Substitutions in a minibinder against Rpo11

The target, DNA-directed RNA polymerase subunit Rpo11 from Nitrososphaerota, had this sequence: MEVQLGDLTKKEANLTILGGDIGVMYIIQDEILKSSSTQFAGVIARHPLTDELYMRVVSNNPLKDIIKATNTVIEGAAELKKLLVSKIKVK

The starting design was an 82-residue helical minibinder: SRARRIRRLAREFLRSGRRISWRNFRRFLRENGVRLSPSEARAYRQAVRVVARVAGEDSEALADLLFYFGQARDFSDQLLAQ

Computed backbone of the complex, before any changes:
Amino acid sequence: MEVQLGDLTKKEANLTILGGDIGVMYIIQDEILKSSSTQFAGVIARHPLTDELYMRVVSNNPLKDIIKATNTVIEGAAELKKLLVSKIKVK
Amino acid sequence: SRARRIRRLAREFLRSGRRISWRNFRRFLRENGVRLSPSEARAYRQAVRVVARVAGEDSEALADLLFYFGQARDFSDQLLAQ
């Protein structure tokens, strides 16, 4: 996928995401929203037949918050792997 | 869409009964007209390694894990390259 920074300030980040999955981006959005410093986090598809997604985040440090949330989601996927291995062993 | 196509092909790969390896997954995508970018290849190579350690009966769950990890990893790498 390709990620392009749009308008960026101290408190707001706007991203265009080409070739990303909106379901995965909603998971990242939900993770961003867990922080009390987040004023806004949203992801939209401009057109239902394209891979062009927009993410907007308003917080005290929006790029840091997006990176941190994404890393937490990656780590959560790794923890799901451990649970699946445990289920296989119990069977 | 490219993301939907990769997700669909990940499901087909896991259902195929082929050995779960990076080489087999990458070849499967190419046979179906998908060529990963260098950043996508790095992300999905890591995803395949995760999935290969838990290969089992639930191919749909393993395909979703493959796709989910690959997407999130690629997004992180692309954002950091900015």

The site was a largely hydrophobic face of the target, formed by helix residues such as V24, I28, I66, T70 and I74 and strand residues such as V3, L15 and I17. Around it lay the target's N-terminal M1, the loop carrying D21, and K81. The binder laid its fourth helix along this face. All structures and binding effects described here were computed by a prediction model, and none was measured in a laboratory.

Round 1 set V50→Q against the starting design, the initial running best, and the predicted advantage went to the running best. V50, in the binder's third helix, had rested against the target's K81. With glutamine there, the complex could not be modelled reliably. A small nonpolar group may have suited the lysine's hydrocarbon stem better than a polar amide.

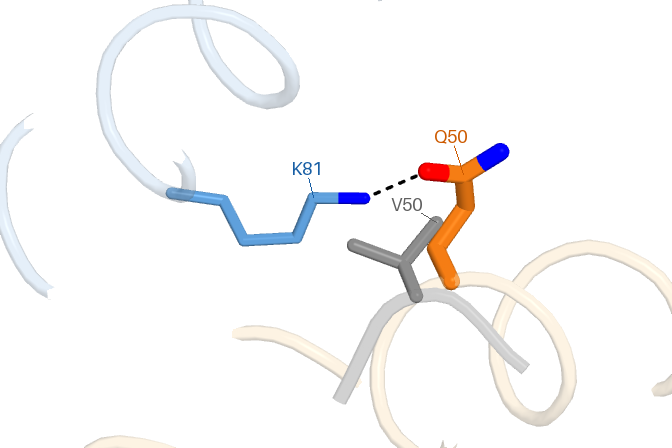
V50→Q beside the target's K81, with the old side chain in gray, the new one in orange and the target in blue. These views use one predicted model apiece and draw its polar contacts as dashes; some don't hold up in repeat predictions, and the text doesn't count them.

Round 2 combined R2→L, R53→Y and E57→K, and the variant was predicted to bind far more weakly. The binder's R2 had made a backbone hydrogen bond to the target's D51, R53 had lain against the like-charged K81, and E57, in a loop, had no lasting contact. Removing the apparent repulsion might have helped, but no dependable binding position emerged, and the three effects could not be separated.

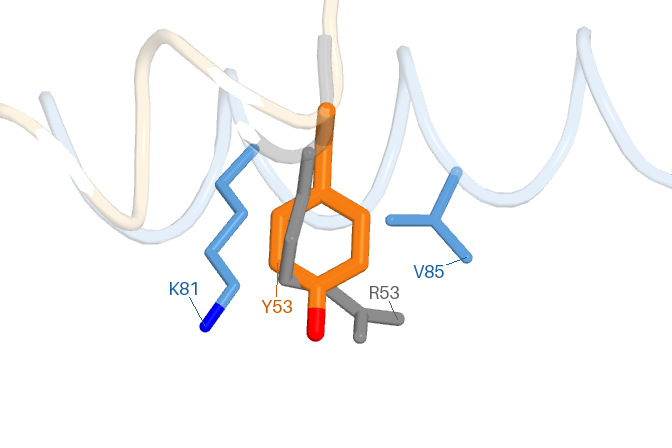
R53→Y with the target's K81 and V85.

Round 3 tried Y68→T, which the prediction marked as probably a better binder. The tyrosine, in the fourth helix, had covered the target's I27, V73 and A77, whereas threonine only grazed V24 and V73. The binder's E40 also lost its hydrogen bond to the backbone of the target's M1. Those contacts did not explain a gain, although the ring may have kept the helix from settling closely. T68 was carried forward.

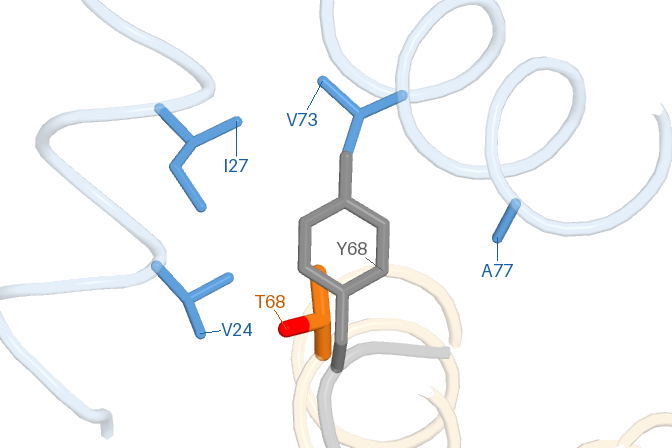
Y68→T with the target's V24, I27, V73 and A77.

In round 4, the D74→N variant was built from the new running best and was modelled as the stronger binder. Both side chains touched the target's M1 and hydrogen-bonded to its backbone. Elsewhere, the binder's E40 regained its bond to M1 and L65 reached K81, while Q78 stopped leaning on M1. I would infer that a neutral amide was easier than a carboxylate to accommodate here, near the target's acidic E2. N74 was kept.

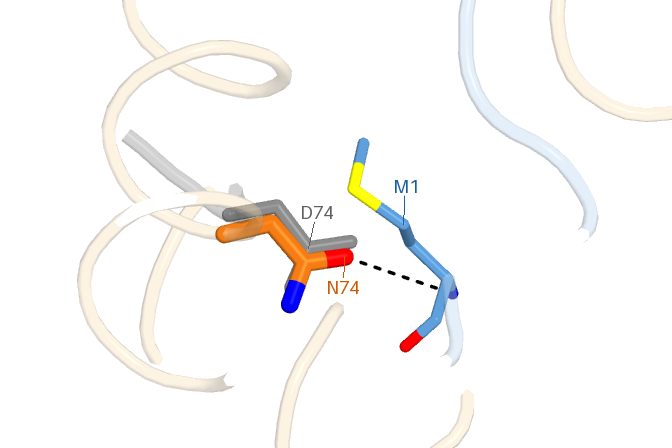
D74→N beside the target's M1.

With Q71→E included in round 5, the binder was expected to underperform the running best. Q71, in the fourth helix, had touched the target's M1, D21 and V24 and hydrogen-bonded to the D21 backbone. Glutamate retained M1 and V24 but lost D21, plausibly because it lacked the amide's hydrogen-bond donor and brought like charges together. New contacts by the binder's S1 and S76 did not make up the difference.

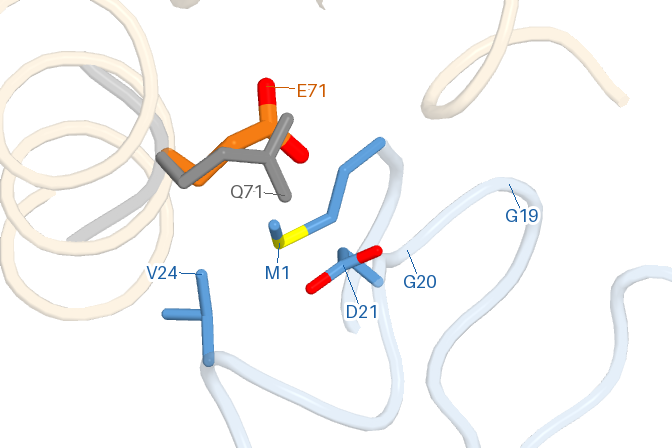
Q71→E with the target's M1, G19, G20, D21 and V24.

Round 6 compared F67→Y with the running best, which held a large predicted advantage. F67, in the same helix, had lain against the target's D21. Tyrosine added only a hydroxyl, yet the model could no longer place the binder with confidence. Perhaps the hydroxyl had no room or no partner, but there was no trustworthy structure to check.

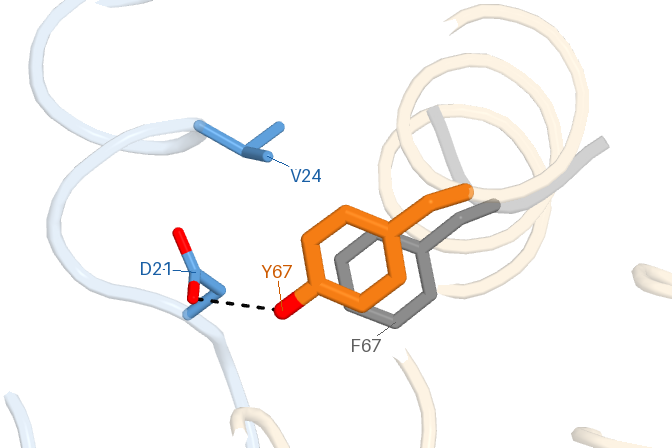
F67→Y with the target's D21 and V24.

Round 7 made N74→R, and the variant was computed to bind much more weakly than the running best. Asparagine had hydrogen-bonded to the backbone of the target's M1, while arginine left the docking uncertain. Reversing the original negative charge was thus no remedy, and the position seemed to suit a short, neutral group.

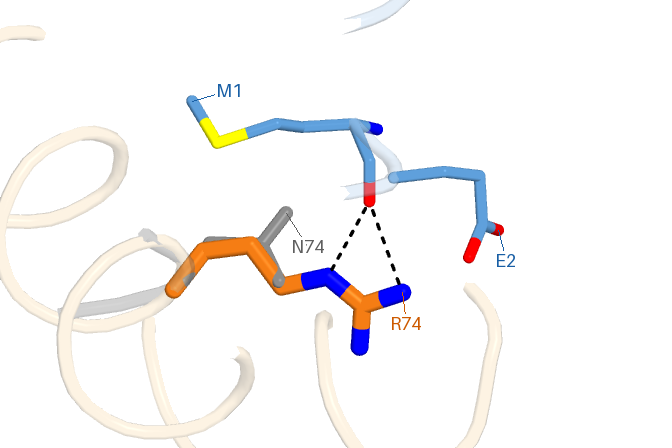
N74→R with the target's M1 and E2.

Round 8 introduced Q78→V, predicted to be a far worse binder. Near the end of the fourth helix, Q78 had hydrogen-bonded to the backbone of the target's M1 and touched V3. Valine held no steady contact and the binder shifted, its L65 leaving the target's K81 and its F75 leaving M55. The glutamine's reach and amide probably helped fix the helix against the target's N-terminal segment.

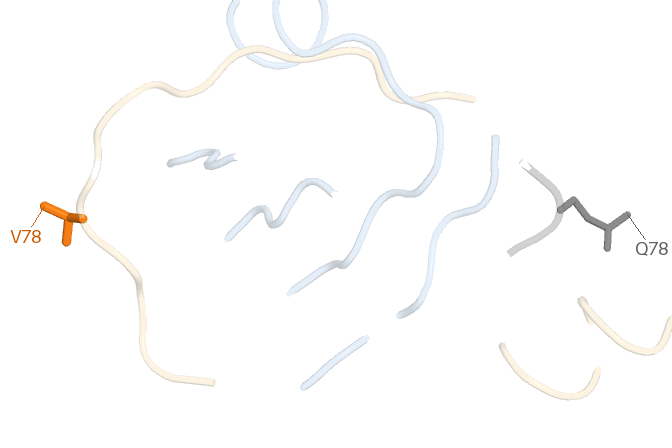
Q78→V, with the old binder laid onto the new pose and no target residue close enough to draw.

In round 9, a variant carrying F69→Y, Q71→E and A72→I was built from the running best and came out as much the stronger predicted binder. Y69 stayed against the target's I74, and E71 again gave up D21. Where alanine had touched only I74, I72 spread across the target's V24, I28, T70, V73 and I74. The binder's S76 also gained a hydrogen bond to T70.

Filling that largely nonpolar hollow was the most plausible source of the gain, but I72 was never tested apart from Y69. E71 had been unfavorable alone and may simply have been a passenger. All three were carried forward.

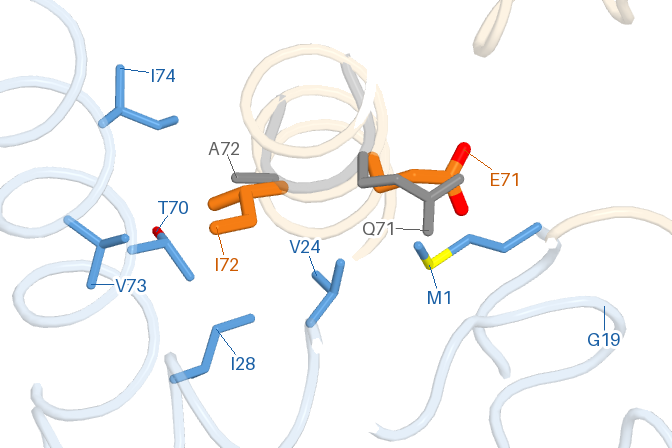
Q71→E and A72→I with the target's M1, G19, V24, I28, T70, V73 and I74.

With N74→D in round 10, the binder was expected to fall far short of the running best. Aspartate kept the hydrogen bond to the target's M1 backbone, and the binder's R4 gained a salt bridge to D21, but its F67 lost the target's D21 and V24 and its V54 lost K81. The preference for a neutral residue matched round 4, and may have been sharpened by the acidic E71 now a helical turn away.

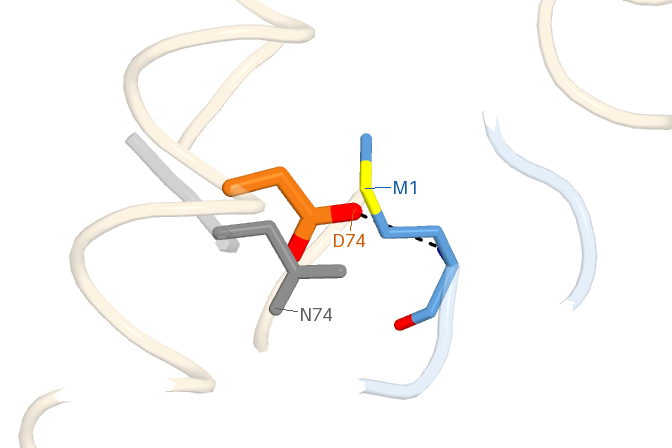
N74→D beside the target's M1.

Round 11 weighed F75→V against the running best, and the prediction favored the running best. The binder's F75 had reached into a pocket lined by the target's M1, V3, L15, I17, M25, I28, I66 and T70. Valine touched only M1, I28 and T70. It was hydrophobic, but presumably too short to fill the space, even with the binder's L79 now reaching V3.

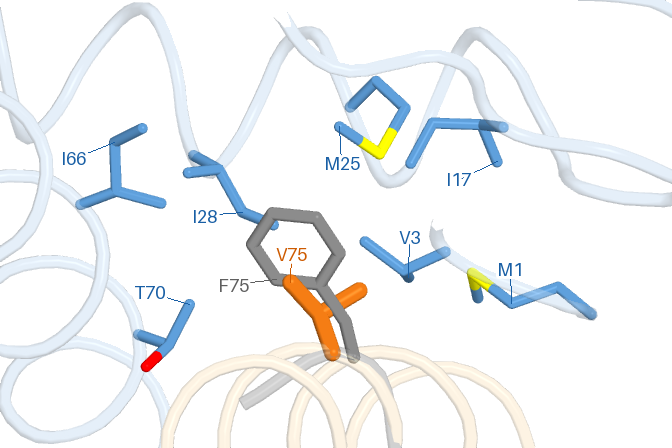
F75→V with the target's M1, V3, I17, M25, I28, I66 and T70.

Round 12 tested S76→Q, and this variant was predicted to bind far more weakly. The serine, next to F75 in the binder, had touched and hydrogen-bonded to the target's T70. Glutamine did the same and added a bond to N71, while the distant binder residue R2 lost its backbone bond to D51. These changes did not account for so large a drop, and an extra hydrogen bond was evidently no guarantee of improvement.

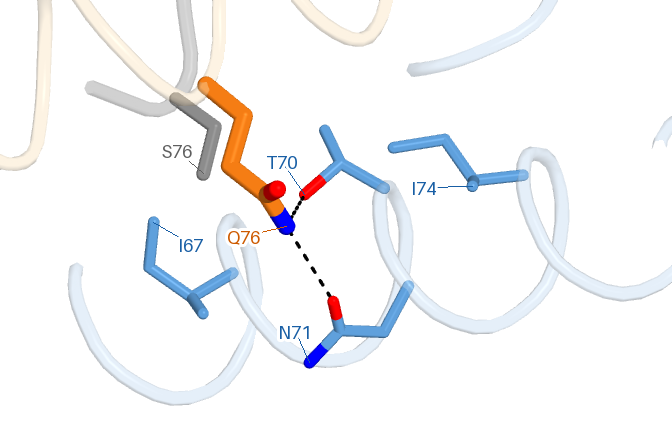
S76→Q with the target's I67, T70, N71 and I74.

Round 13 brought L62→D, which the model judged probably a better binder. Leucine, early in the fourth helix, had only brushed the target's K81, whereas aspartate formed a salt bridge with it. The binder's A61 also came against K81, and V54 exchanged its close contact with the lysine for a backbone hydrogen bond and a contact with the target's A77. Charge pairing seemed to organize this end of the interface, and D62 was kept.

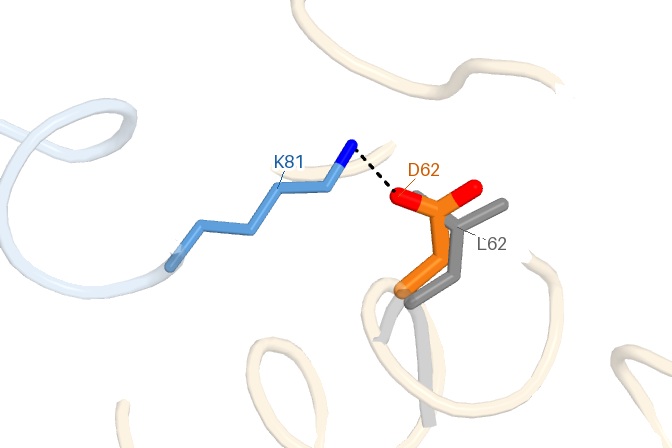
L62→D beside the target's K81.

In round 14, the variant with L65→P, R73→N and L79→I was modelled as much the weaker binder. In the binder's fourth helix, L65 had touched the target's L80 and K81, R73 its I74, and L79 its L15, L63, I66 and I67. No reliable complex was obtained for the variant. A helix-breaking proline was the obvious suspect, though none of the three was tested alone.

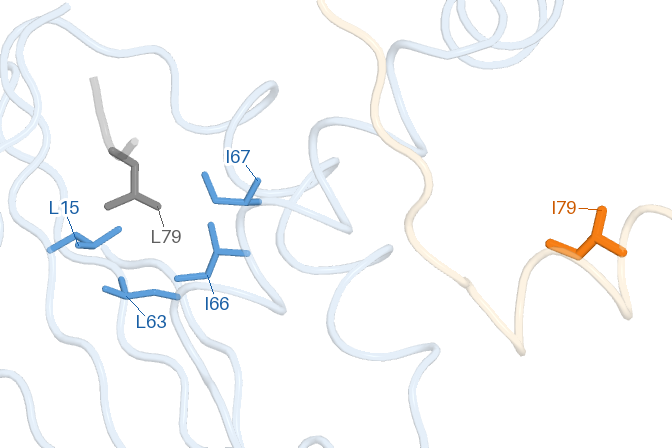
L79→I, with the variant laid onto the earlier design's pose, beside the target's L15, L63, I66 and I67.

Carrying E40→Y in round 15, the binder was expected to trail the running best. At this third-helix position, tyrosine preserved the hydrogen bond to the target's M1 backbone and added contact with that residue. However, the binder's A3, V54 and S76 lost contacts with the target's D21, A77 and T70, respectively. The ring may have nudged the whole binder out of its best fit.

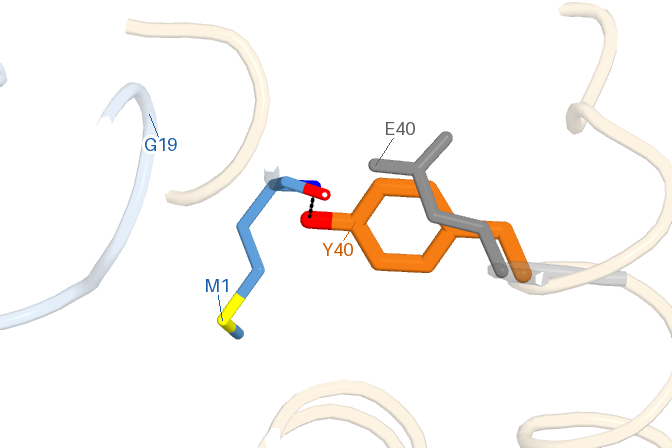
E40→Y with the target's M1 and G19.

Round 16 put D62→Q against the running best, and the computed advantage lay with the running best. Glutamine made no persistent contact with the target. The salt bridge to the target's K81 disappeared, along with the contacts that the binder's V54 and A61 had gained in round 13. Since neither leucine nor glutamine matched aspartate, the negative charge probably mattered more than polarity alone.

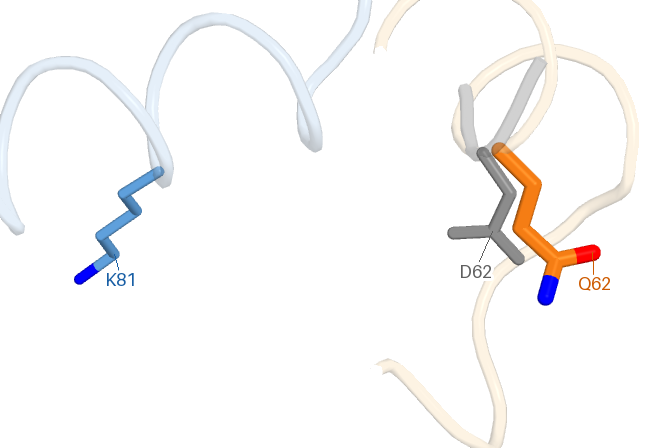
D62→Q beside the target's K81.

Round 17 made A61→D, and the variant was predicted to bind far less tightly. The alanine had sat against the target's K81, but aspartate found no stable partner. The binder's V54, D64 and L65 also lost their contacts with the target's A77, L84 and L80, respectively. An acid near the lysine was apparently useful only in the right place, and here it may have disturbed a snug fit.

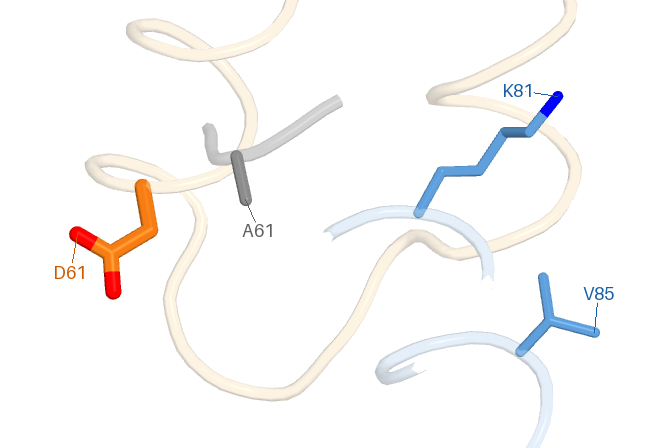
A61→D with the target's K81 and V85.

Round 18 tried R7→Q, which the prediction marked as probably a neutral change. In the binder's first helix, both arginine and glutamine made only glancing contact with the target's D21, so the positive charge seemed to contribute little. The running best stayed as it was.

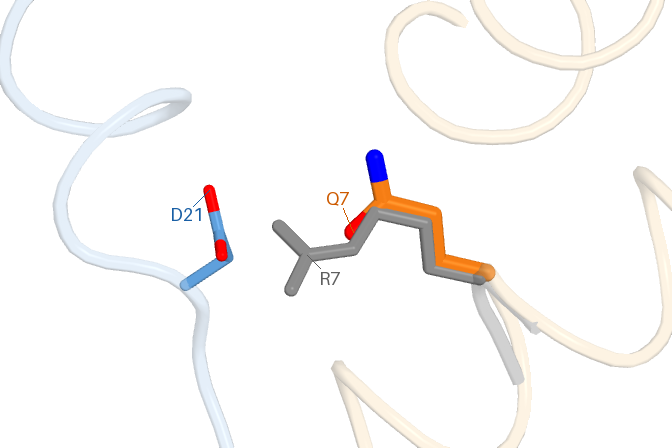
R7→Q beside the target's D21.

In round 19, a variant with D62→R, E71→V and Q82→F was built from the running best and was the weaker predicted binder. R62 lost the salt bridge to the target's K81, while V71 kept the contacts with M1 and V24. At the binder's C-terminus, F82 lay across the target's V3, Q4 and L5 but lost the glutamine's hydrogen bond to the V3 backbone. Losing the charge pair was consistent with round 16, although the result could not be assigned to one substitution.

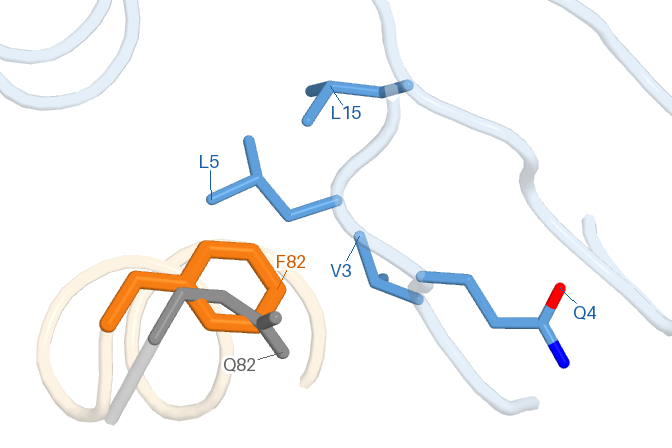
Q82→F with the target's V3, Q4, L5 and L15.

The best design overall was the one from round 13, carrying L62→D, Y68→T, F69→Y, Q71→E, A72→I and D74→N. It was predicted to bind far better than the start, with a confidently modelled interface in which the binder's T68 now lay against the target's L80 and L84.

Its sequence was: SRARRIRRLAREFLRSGRRISWRNFRRFLRENGVRLSPSEARAYRQAVRVVARVAGEDSEADADLLFTYGEIRNFSDQLLAQ

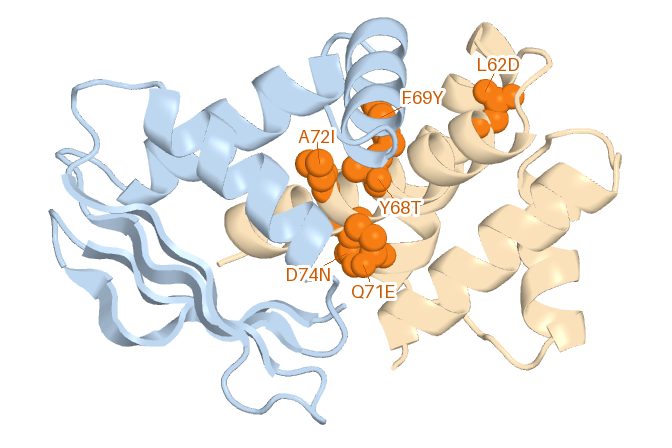
The whole final complex, with the target in pale blue, the binder in pale orange and the side chains that differ from the start as orange spheres.

For this target, the predictions favored an unbroken fourth helix presenting well-fitted hydrophobic side chains. The binder's F75 filled the main pocket better than valine, with L79 alongside and I72, from the most successful combination, covering the hollow between the target's V24 and I74. Smaller residues were preferred nearby, threonine over tyrosine at binder position 68 and serine over glutamine at 76, and phenylalanine was preferred to tyrosine at 67.

At the edges, the predictions favored neutral amides at binder positions 74 and 78, with E40 kept, all hydrogen-bonding to the backbone of the target's N-terminus. Around the target's K81, they favored an aspartate at binder position 62 and small nonpolar residues at 50 and 61. They argued against either charge at 74, an acid at 61, an acid introduced alone at 71, and, more tentatively, a proline within the binding helix. Added contacts were not enough in themselves, as the bulkier residues at 40 and 76 showed.